The target was an Hpt domain-containing protein from Nisaea.

Target sequence: MSPAVLRRLEAVVNESRERFVVDLAGRLRTLRAAVQELIDGNMEQRDLLSLVFDESLQIKGMGGTIGYNVLSLIATTLNDFVTGRTKIGRIQFEILQLHIDAMYVVIADRITDNGGILEDQVLSGLRTAVRKFG

Starting binder sequence: SDLLAALRAVRKQAIDILKQIREVRRRLRKNPSEDDKERYKILLEQLTAVFETFSDLAQAAEEEED

The predicted pose of the binder on its target:
């Protein structure tokens, strides 16, 4: 493969990643808005949990596809946490909000590395909270 | 309750620490410095402590609700 062809391929891949990042950020804004609607009394827990289930599954899949492994793992943990739930207590709600906020920070930094020190500490902390109350 | 309010505050602190880590990582990628490397190490230690505090507060809040 010529150097020129390789550079063009890399540009196409990078452009596709940027479009996915924009889409993922939009999904996370939707989740944060829905959390606020629940707090304001404008949404039922059932509807929020259904939305979180659907969106975390999409974020898991899209994140893994474009190499955003930290984002994908956080989304997987959140998806597992809400699977089959129609109600959550106040503590579980704080755990849910922590996952959503963490994903938003991670995507804004465009973190794509596996196994970094930040990745390990974020995942470990979130998994510990879920394990204690999941 | 006071425990739930504390839990919320610690969650927000965790997110703020994550934002600071993001900024330090951005600076390190552009121009590594020993000051930023030390700050990054300190922020990672603070993040660990804040997650432990969050978990402890969540446990205490659950026990209070029982």
């Amino acid at each position: 493969m010529s150097p020129a062809v390789l550079r063009r391929l890399e540009a196409v891949v990078n452009e596709s990643r940027e479009r996915f990042v924009v889409d993922l950020a939009g999904r996370l804004r939707t989740l944060r808005a829905a959390v606020q609607e629940l707090i304001d009394g404008n949404m039922e827990q059932r509807d929020l949990l259904s939305l979180v289930f659907d969106e975390s599954l999409q974020i898991k899949g899209m994140g893994g596809t474009i190499g955003y492994n930290v984002l994908s793992l956080i989304a997987t943990t959140l998806n597992d946490f809400v699977t089959g739930r129609t109600k959550i207590g106040r503590i579980q709600f704080e755990i849910l909000q922590l996952h959503i906020d963490a994903m938003y920070v991670v995507i804004a930094d465009r973190i794509t590395d596996n196994g970094g020190i930040l990745e390990d500490q974020v995942l470990s902390g979130l998994r510990t909270a879920v394990r204690k109350f999941g | 309750s006071d425990l739930l309010a504390a839990l919320r505050a610690v969650r927000k602190q965790a997110i703020d620490i994550l934002k600071q880590i993001r900024e330090v990582r951005r600076r390190l990628r552009k121009n590594p410095s020993e000051d930023d490397k030390e700050r990054y190490k300190i922020l990672l230690e603070q993040l660990t402590a804040v997650f432990e505090t969050f978990s402890d507060l969540a446990q205490a809040a659950e026990e209070e609700e029982d």

All structures and changes in binding described here came from computed predictions of the interface, and none was measured.

The first variant carried phenylalanine in place of Leu18. In comparison to the starting design, which served as the initial template, it showed a predicted loss of affinity. Leu18, in the binder's first helix, had rested against the target's Ala102. The variant could not be placed reliably on the target, so it can only be inferred that the larger, more rigid ring fitted this spot poorly.

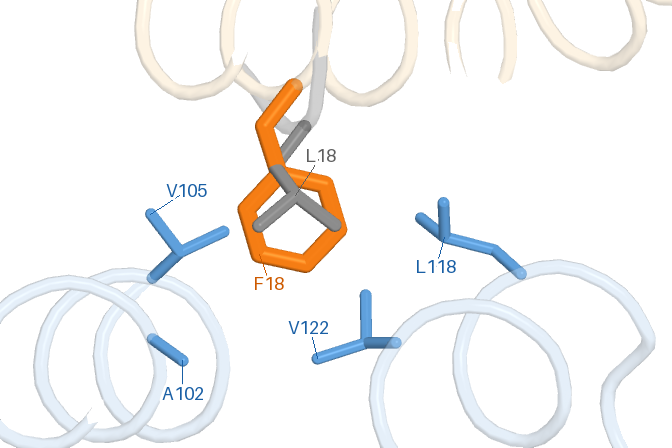
Phenylalanine in place of binder Leu18, with the old side chain in gray, the new one in orange, and target Ala102, Val105, Leu118 and Val122 in blue. These views use one predicted model apiece and draw its polar contacts as dashes; the text follows the consensus of the predictions, so the two can differ.

Serine in place of Leu44 was combined with isoleucine in place of Ala58, and predicted affinity worsened. In the binder's second helix, Leu44 had touched target Ile117 and Gln121, and Ala58 had touched target Phe133. No dependable bound structure emerged. Lost hydrophobic surface at position 44 or crowding at position 58 could each have been responsible.

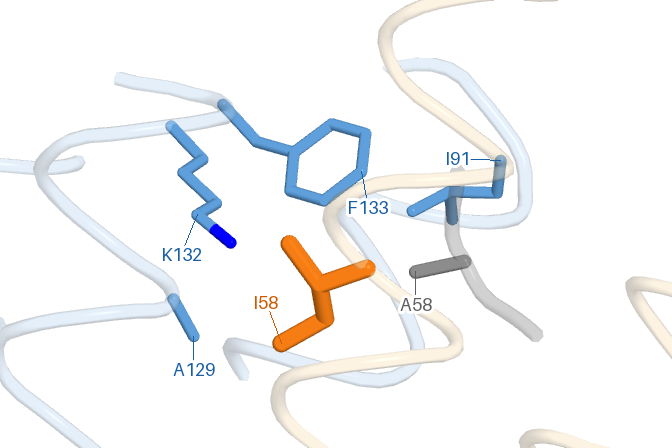
Isoleucine in place of binder Ala58, shown with target Ile91, Ala129, Lys132 and Phe133.

Relative to the template, phenylalanine in place of Ser55 made the modelled interaction stronger. The serine, in the second helix, had contacted target Lys132, whereas the ring lay across target Gly125, Thr128 and Ala129. Such small residues leave a shallow patch on a helix that a flat aromatic group can cover, which probably explained the gain. Binder Gln59 also reached target Phe133, although binder Leu44 and Phe51 lost some packing. This variant became the template.

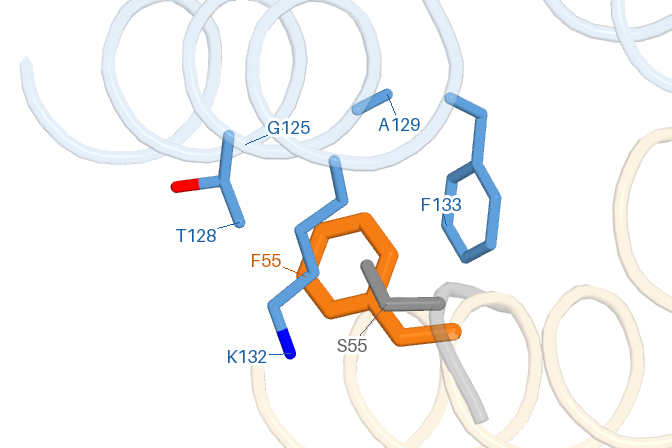
Phenylalanine in place of binder Ser55, shown with target Gly125, Thr128, Ala129, Lys132 and Phe133.

With methionine in place of Lys19, predicted affinity stood above that of the template. The lysine, in the first helix, had only grazed target Val105, and the methionine settled against it. A flexible, uncharged side chain plausibly suited the valine better than one ending in a charge. Binder Arg25 lost contact with target Leu118, as did binder Phe51 with target Val122. The replacement was carried forward.

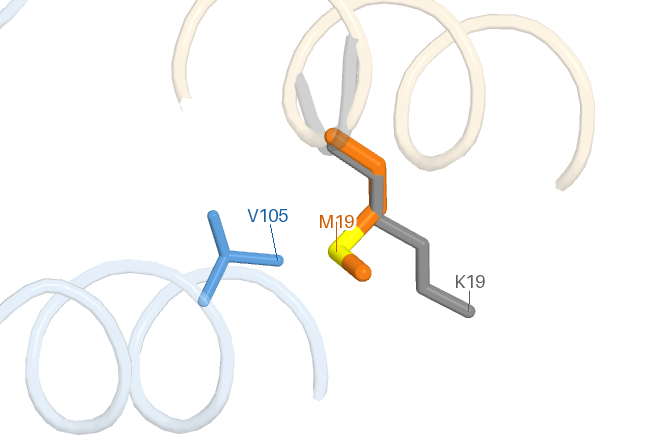
Methionine in place of binder Lys19, shown with target Val105.

Glutamine in place of Arg11, together with glutamate in place of Arg22, was predicted to be strongly unfavorable for binding. Arg11 had formed salt bridges with target Glu94 and Asp101, a hydrogen bond with Gln97 and a contact with Leu98. Arg22, further along the first helix, had lain against target Ala108 and Asp109. The variant's position on the target was uncertain. Removing positive charge from this acidic face and adding a carboxylate near Asp109 were both plausible causes.

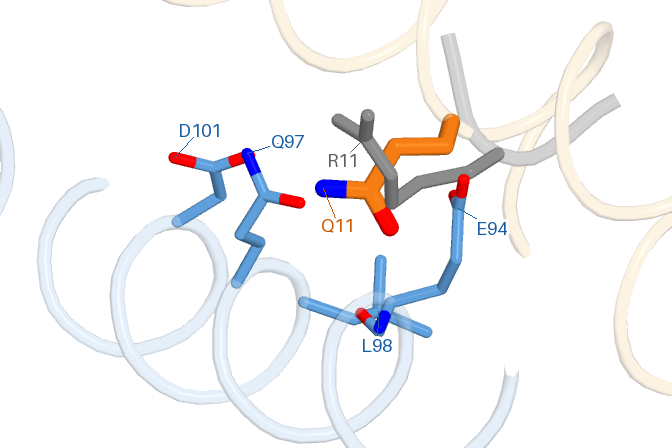
Glutamine in place of binder Arg11, shown with target Glu94, Gln97, Leu98 and Asp101.

A variant with phenylalanine in place of Leu47 and lysine in place of Ala60 was predicted to bind better than the template. Both positions lay in the second helix. Leu47 had scarcely reached target Leu118, Gln121 and Val122, but the ring made firm contact with them. Binder Arg22 also gained a salt bridge to target Asp109, while binder Leu44 lost a backbone hydrogen bond to Gln121. Position 60 made no lasting target contact before or after, so better filling at position 47 seemed the likelier cause, though it was not isolated. Both replacements entered the template.

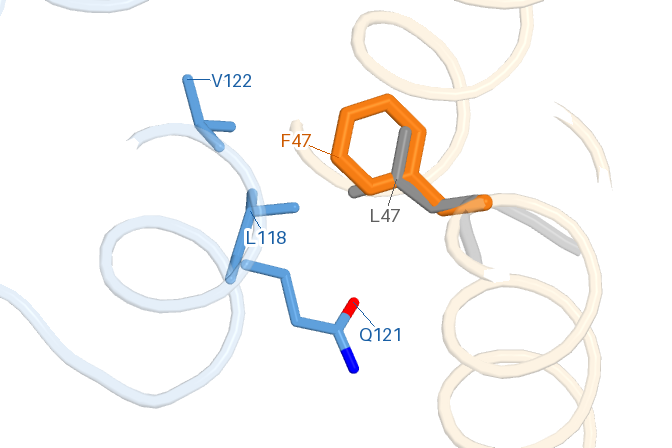
Phenylalanine in place of binder Leu47, shown with target Leu118, Gln121 and Val122.

In comparison to the template, the binder carrying serine in place of Ala61 showed essentially no change in predicted affinity. Either residue, near the end of the second helix, touched target Ile91. The added hydroxyl was apparently small enough to be tolerated, and the template was retained.

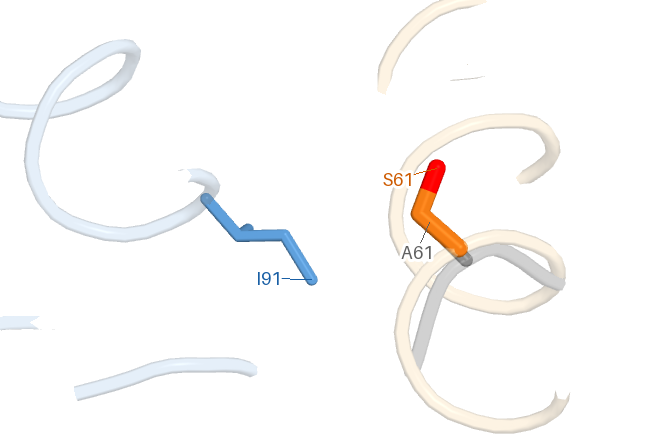
Serine in place of binder Ala61, shown with target Ile91.

Aspartate in place of Ser1 was paired with lysine in place of Glu62, and predicted affinity was maintained. The binder's amino-terminal residue, previously without a stable partner, formed a salt bridge with target Arg90. Position 62 exchanged its contact with target Ile91 for one with Phe133. An exposed salt bridge at a mobile chain end often adds little, which may have been the case here. Neither replacement was kept.

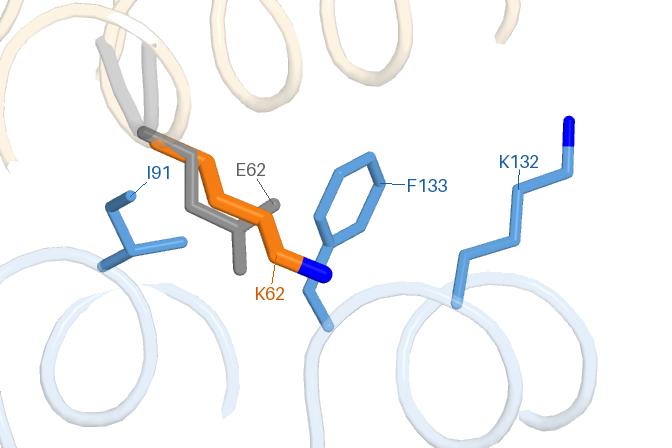
Lysine in place of binder Glu62, shown with target Ile91, Lys132 and Phe133.

Relative to the template, valine in place of Ala58 made the predicted interaction much weaker. The alanine had sat against target Phe133, and with valine no credible binding arrangement was found. Together with the earlier variant containing isoleucine here, this suggested little room for a side chain branched near the backbone. Such residues are also less suited to a helix than alanine.

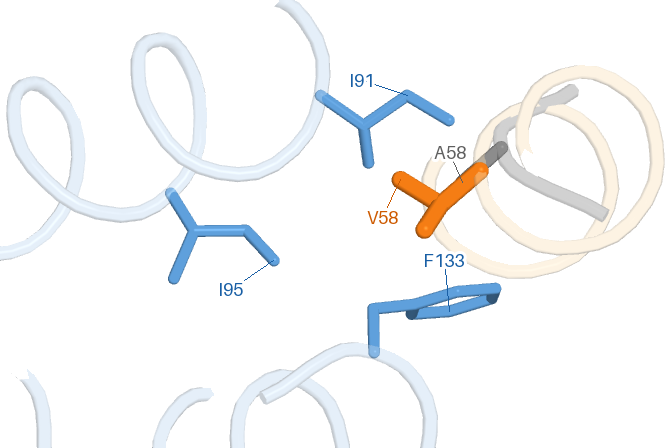
Valine in place of binder Ala58, laid onto the earlier design's pose and shown with target Ile91, Ile95 and Phe133.

With leucine in place of Thr48, computed affinity stood about level with that of the template. The threonine, in the second helix, had hydrogen-bonded to target Gln121, and the leucine leaned against the same residue. Nonpolar contact seemed to compensate for the lost bond. Threonine was retained.

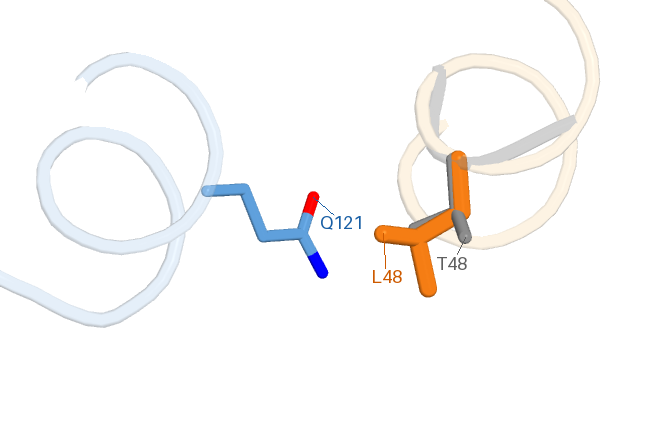
Leucine in place of binder Thr48, shown with target Gln121.

Isoleucine in place of Phe54 was highly unfavorable for predicted binding. The ring had extended from the second helix to target Glu94 and Ile95, whereas the variant could not be modelled on the target with confidence. Isoleucine is hydrophobic but shorter and not flat, so hydrophobicity alone appeared insufficient here.

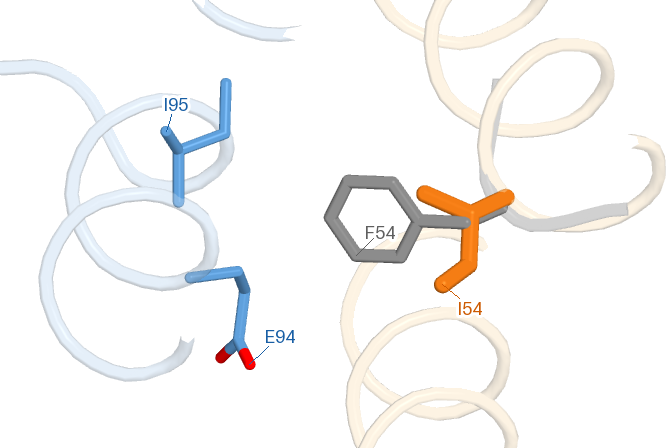
Isoleucine in place of binder Phe54, laid onto the earlier design's pose and shown with target Glu94 and Ile95.

The variant with leucine in place of Phe51 was predicted to bind far worse than the template. Phe51, in the middle of the second helix, had spanned target Leu98 and Gly125, while the leucine merely brushed Gln121. Binder Phe54 picked up Leu98, but binder Ile15 lost it, and the salt bridge from binder Arg22 to target Asp109 disappeared. The smaller side chain probably left the center of the interface underfilled.

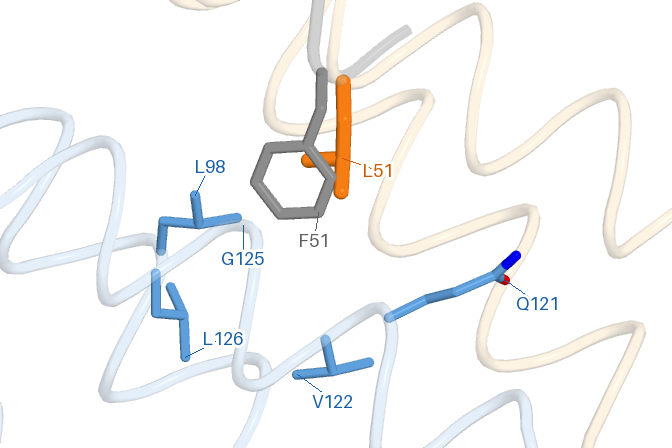
Leucine in place of binder Phe51, shown with target Leu98, Gln121, Val122, Gly125 and Leu126.

In comparison to the template, the binder carrying methionine in place of Phe54 showed a large predicted loss of affinity. The methionine contacted target Leu98 instead of Glu94 and Ile95. Since neither a branched nor a flexible nonpolar side chain had substituted for phenylalanine, the position appeared to depend on the breadth and rigidity of the ring.

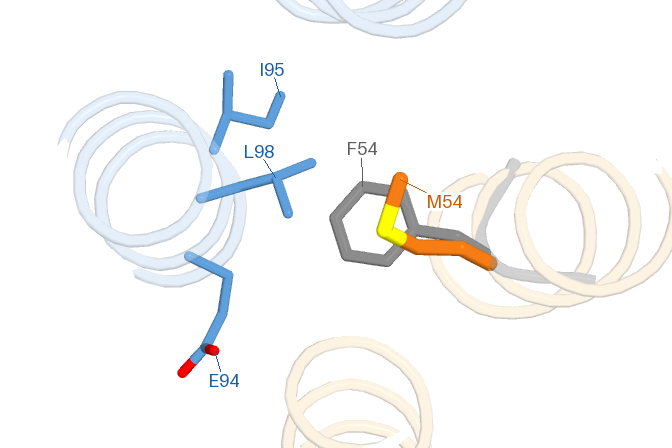
Methionine in place of binder Phe54, shown with target Glu94, Ile95 and Leu98.

Phenylalanine in place of Leu7 was introduced with asparagine in place of Ile15, and predicted affinity worsened. Position 7, in the first helix, kept its contact with target Glu94 but shifted from Ile91 to Arg90. Ile15 had rested on target Leu98 and Asp101, whereas the asparagine hardly met Asp101. Binder Arg8 and Arg11 also lost packing against Glu94, although the second helix made some new contacts. Either the bulkier ring or the loss of nonpolar cover over Leu98 may have unsettled the first helix.

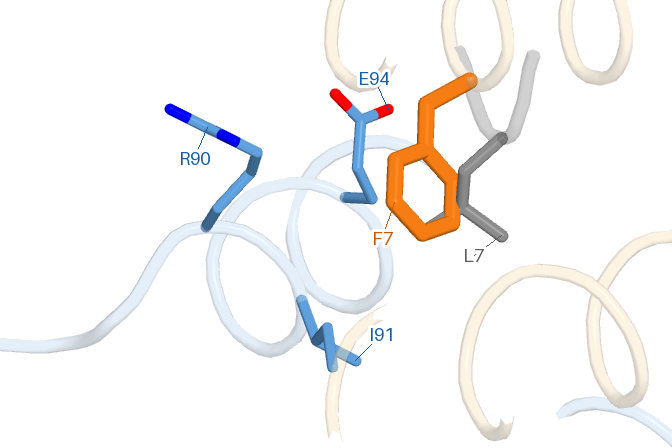
Phenylalanine in place of binder Leu7, shown with target Arg90, Ile91 and Glu94.

Relative to the template, leucine in place of Arg11 together with serine in place of Phe47 made the predicted interaction far weaker. No reliable complex was obtained. Leucine could not reproduce the arginine's polar links to target Glu94, Gln97 and Asp101, and serine was too small to cover target Leu118, Gln121 and Val122 as the ring had. Both variants lacking Arg11 had fared very poorly, but each carried a second replacement, so its importance remained an inference.

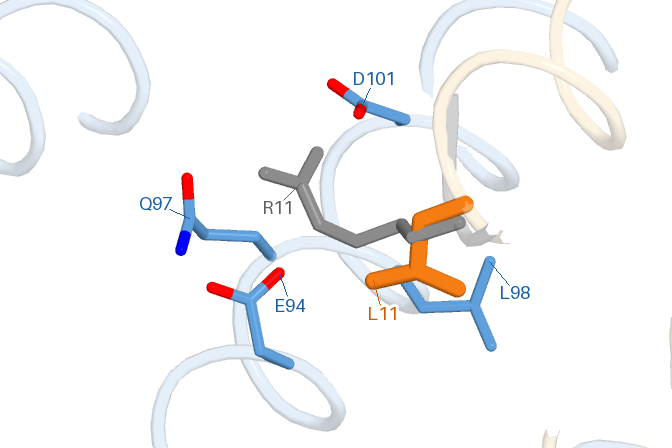
Leucine in place of binder Arg11, laid onto the earlier design's pose and shown with target Glu94, Gln97, Leu98 and Asp101.

With tyrosine in place of Phe47, predicted affinity stood below that of the template. The ring still touched target Gln121 and Val122 but no longer Leu118, and binder Arg25 lost a salt bridge to target Asp109. Binder Leu18 and Met19 gained contacts with target Ala102 and Val105, respectively. The added hydroxyl was probably ill suited to this largely nonpolar site.

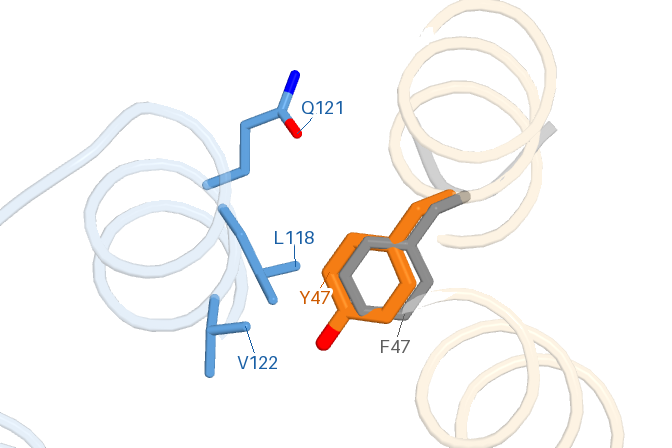
Tyrosine in place of binder Phe47, shown with target Leu118, Gln121 and Val122.

Glycine in place of Glu62 was neutral for predicted binding. The glutamate's contact with target Ile91 dwindled to a marginal one. As with the earlier variant containing lysine here, the side chain at this end of the second helix seemed to matter little. The template was unchanged.

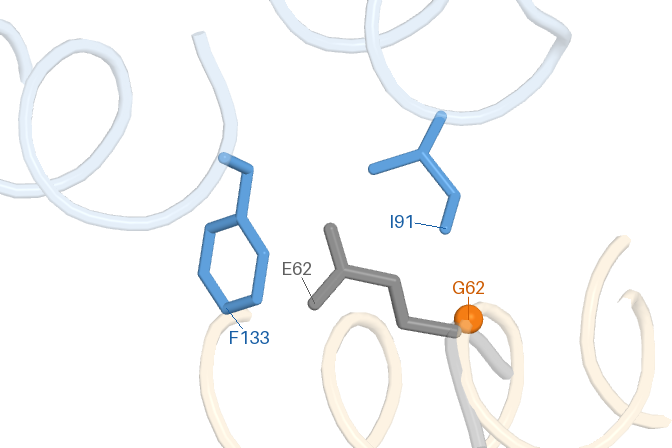
Glycine in place of binder Glu62, shown with target Ile91 and Phe133.

A variant with valine in place of Ala14 and glycine in place of Arg22 was predicted to bind better than the template. Ala14, in the first helix, had made no consistent target contact, whereas the valine reached target Leu98. The glycine gave up the salt bridge to target Asp109 and only skimmed that residue and Ile111. Binder Arg25 lost salt bridges to target Asp109 and Glu119, and binder Leu18 left Leu118. Meanwhile, binder Ile15 and Leu18 gained target Ala102, and binder Met19 met Val105. Added nonpolar contact may have outweighed the lost charge pairs, but neither replacement could be credited alone. Both were kept.

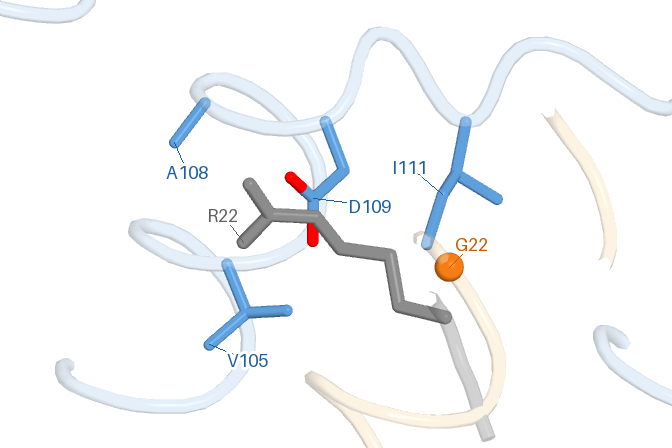
Glycine in place of binder Arg22, shown with target Val105, Ala108, Asp109 and Ile111.

This last variant was the best overall, with a confidently modelled interface and a predicted affinity far above that of the starting design. It had acquired Val14, Met19, Gly22, Phe47, Phe55 and Lys60.

Final binder sequence: SDLLAALRAVRKQVIDILMQIGEVRRRLRKNPSEDDKERYKILLEQFTAVFETFFDLAQKAEEEED

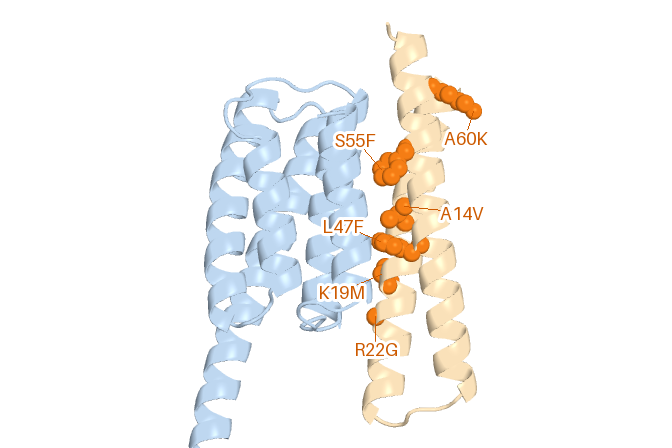
The final complex, with the target in pale blue, the binder in pale orange and the side chains that differ from the start as orange spheres.

For this target, the predictions favored a row of phenylalanines along the binder's second helix. In the final design, Phe47 lay against target Gln121 and Val122, Phe51 against Leu98, Gly125 and Leu126, Phe54 against Ile95 and Leu98, and Phe55 against Gly125, Thr128 and Ala129. Beside them, the small Ala58 was preferred opposite target Phe133. On the first helix, the favored designs presented medium-sized nonpolar side chains at positions 14, 15, 18 and 19 to target Leu98, Ala102 and Val105. They also retained Arg11 between target Glu94 and Asp101, with Arg8 pairing with Glu94, although the evidence for Arg11 came only from paired replacements.

Binder positions 1, 48, 61 and 62 tolerated the changes tried, and the salt bridge from Arg22 was dispensable, at least alongside Val14. The predictions argued against nonaromatic residues at positions 51 and 54, a hydroxyl on the ring at position 47, an aromatic ring at position 18, and a branched side chain at position 58.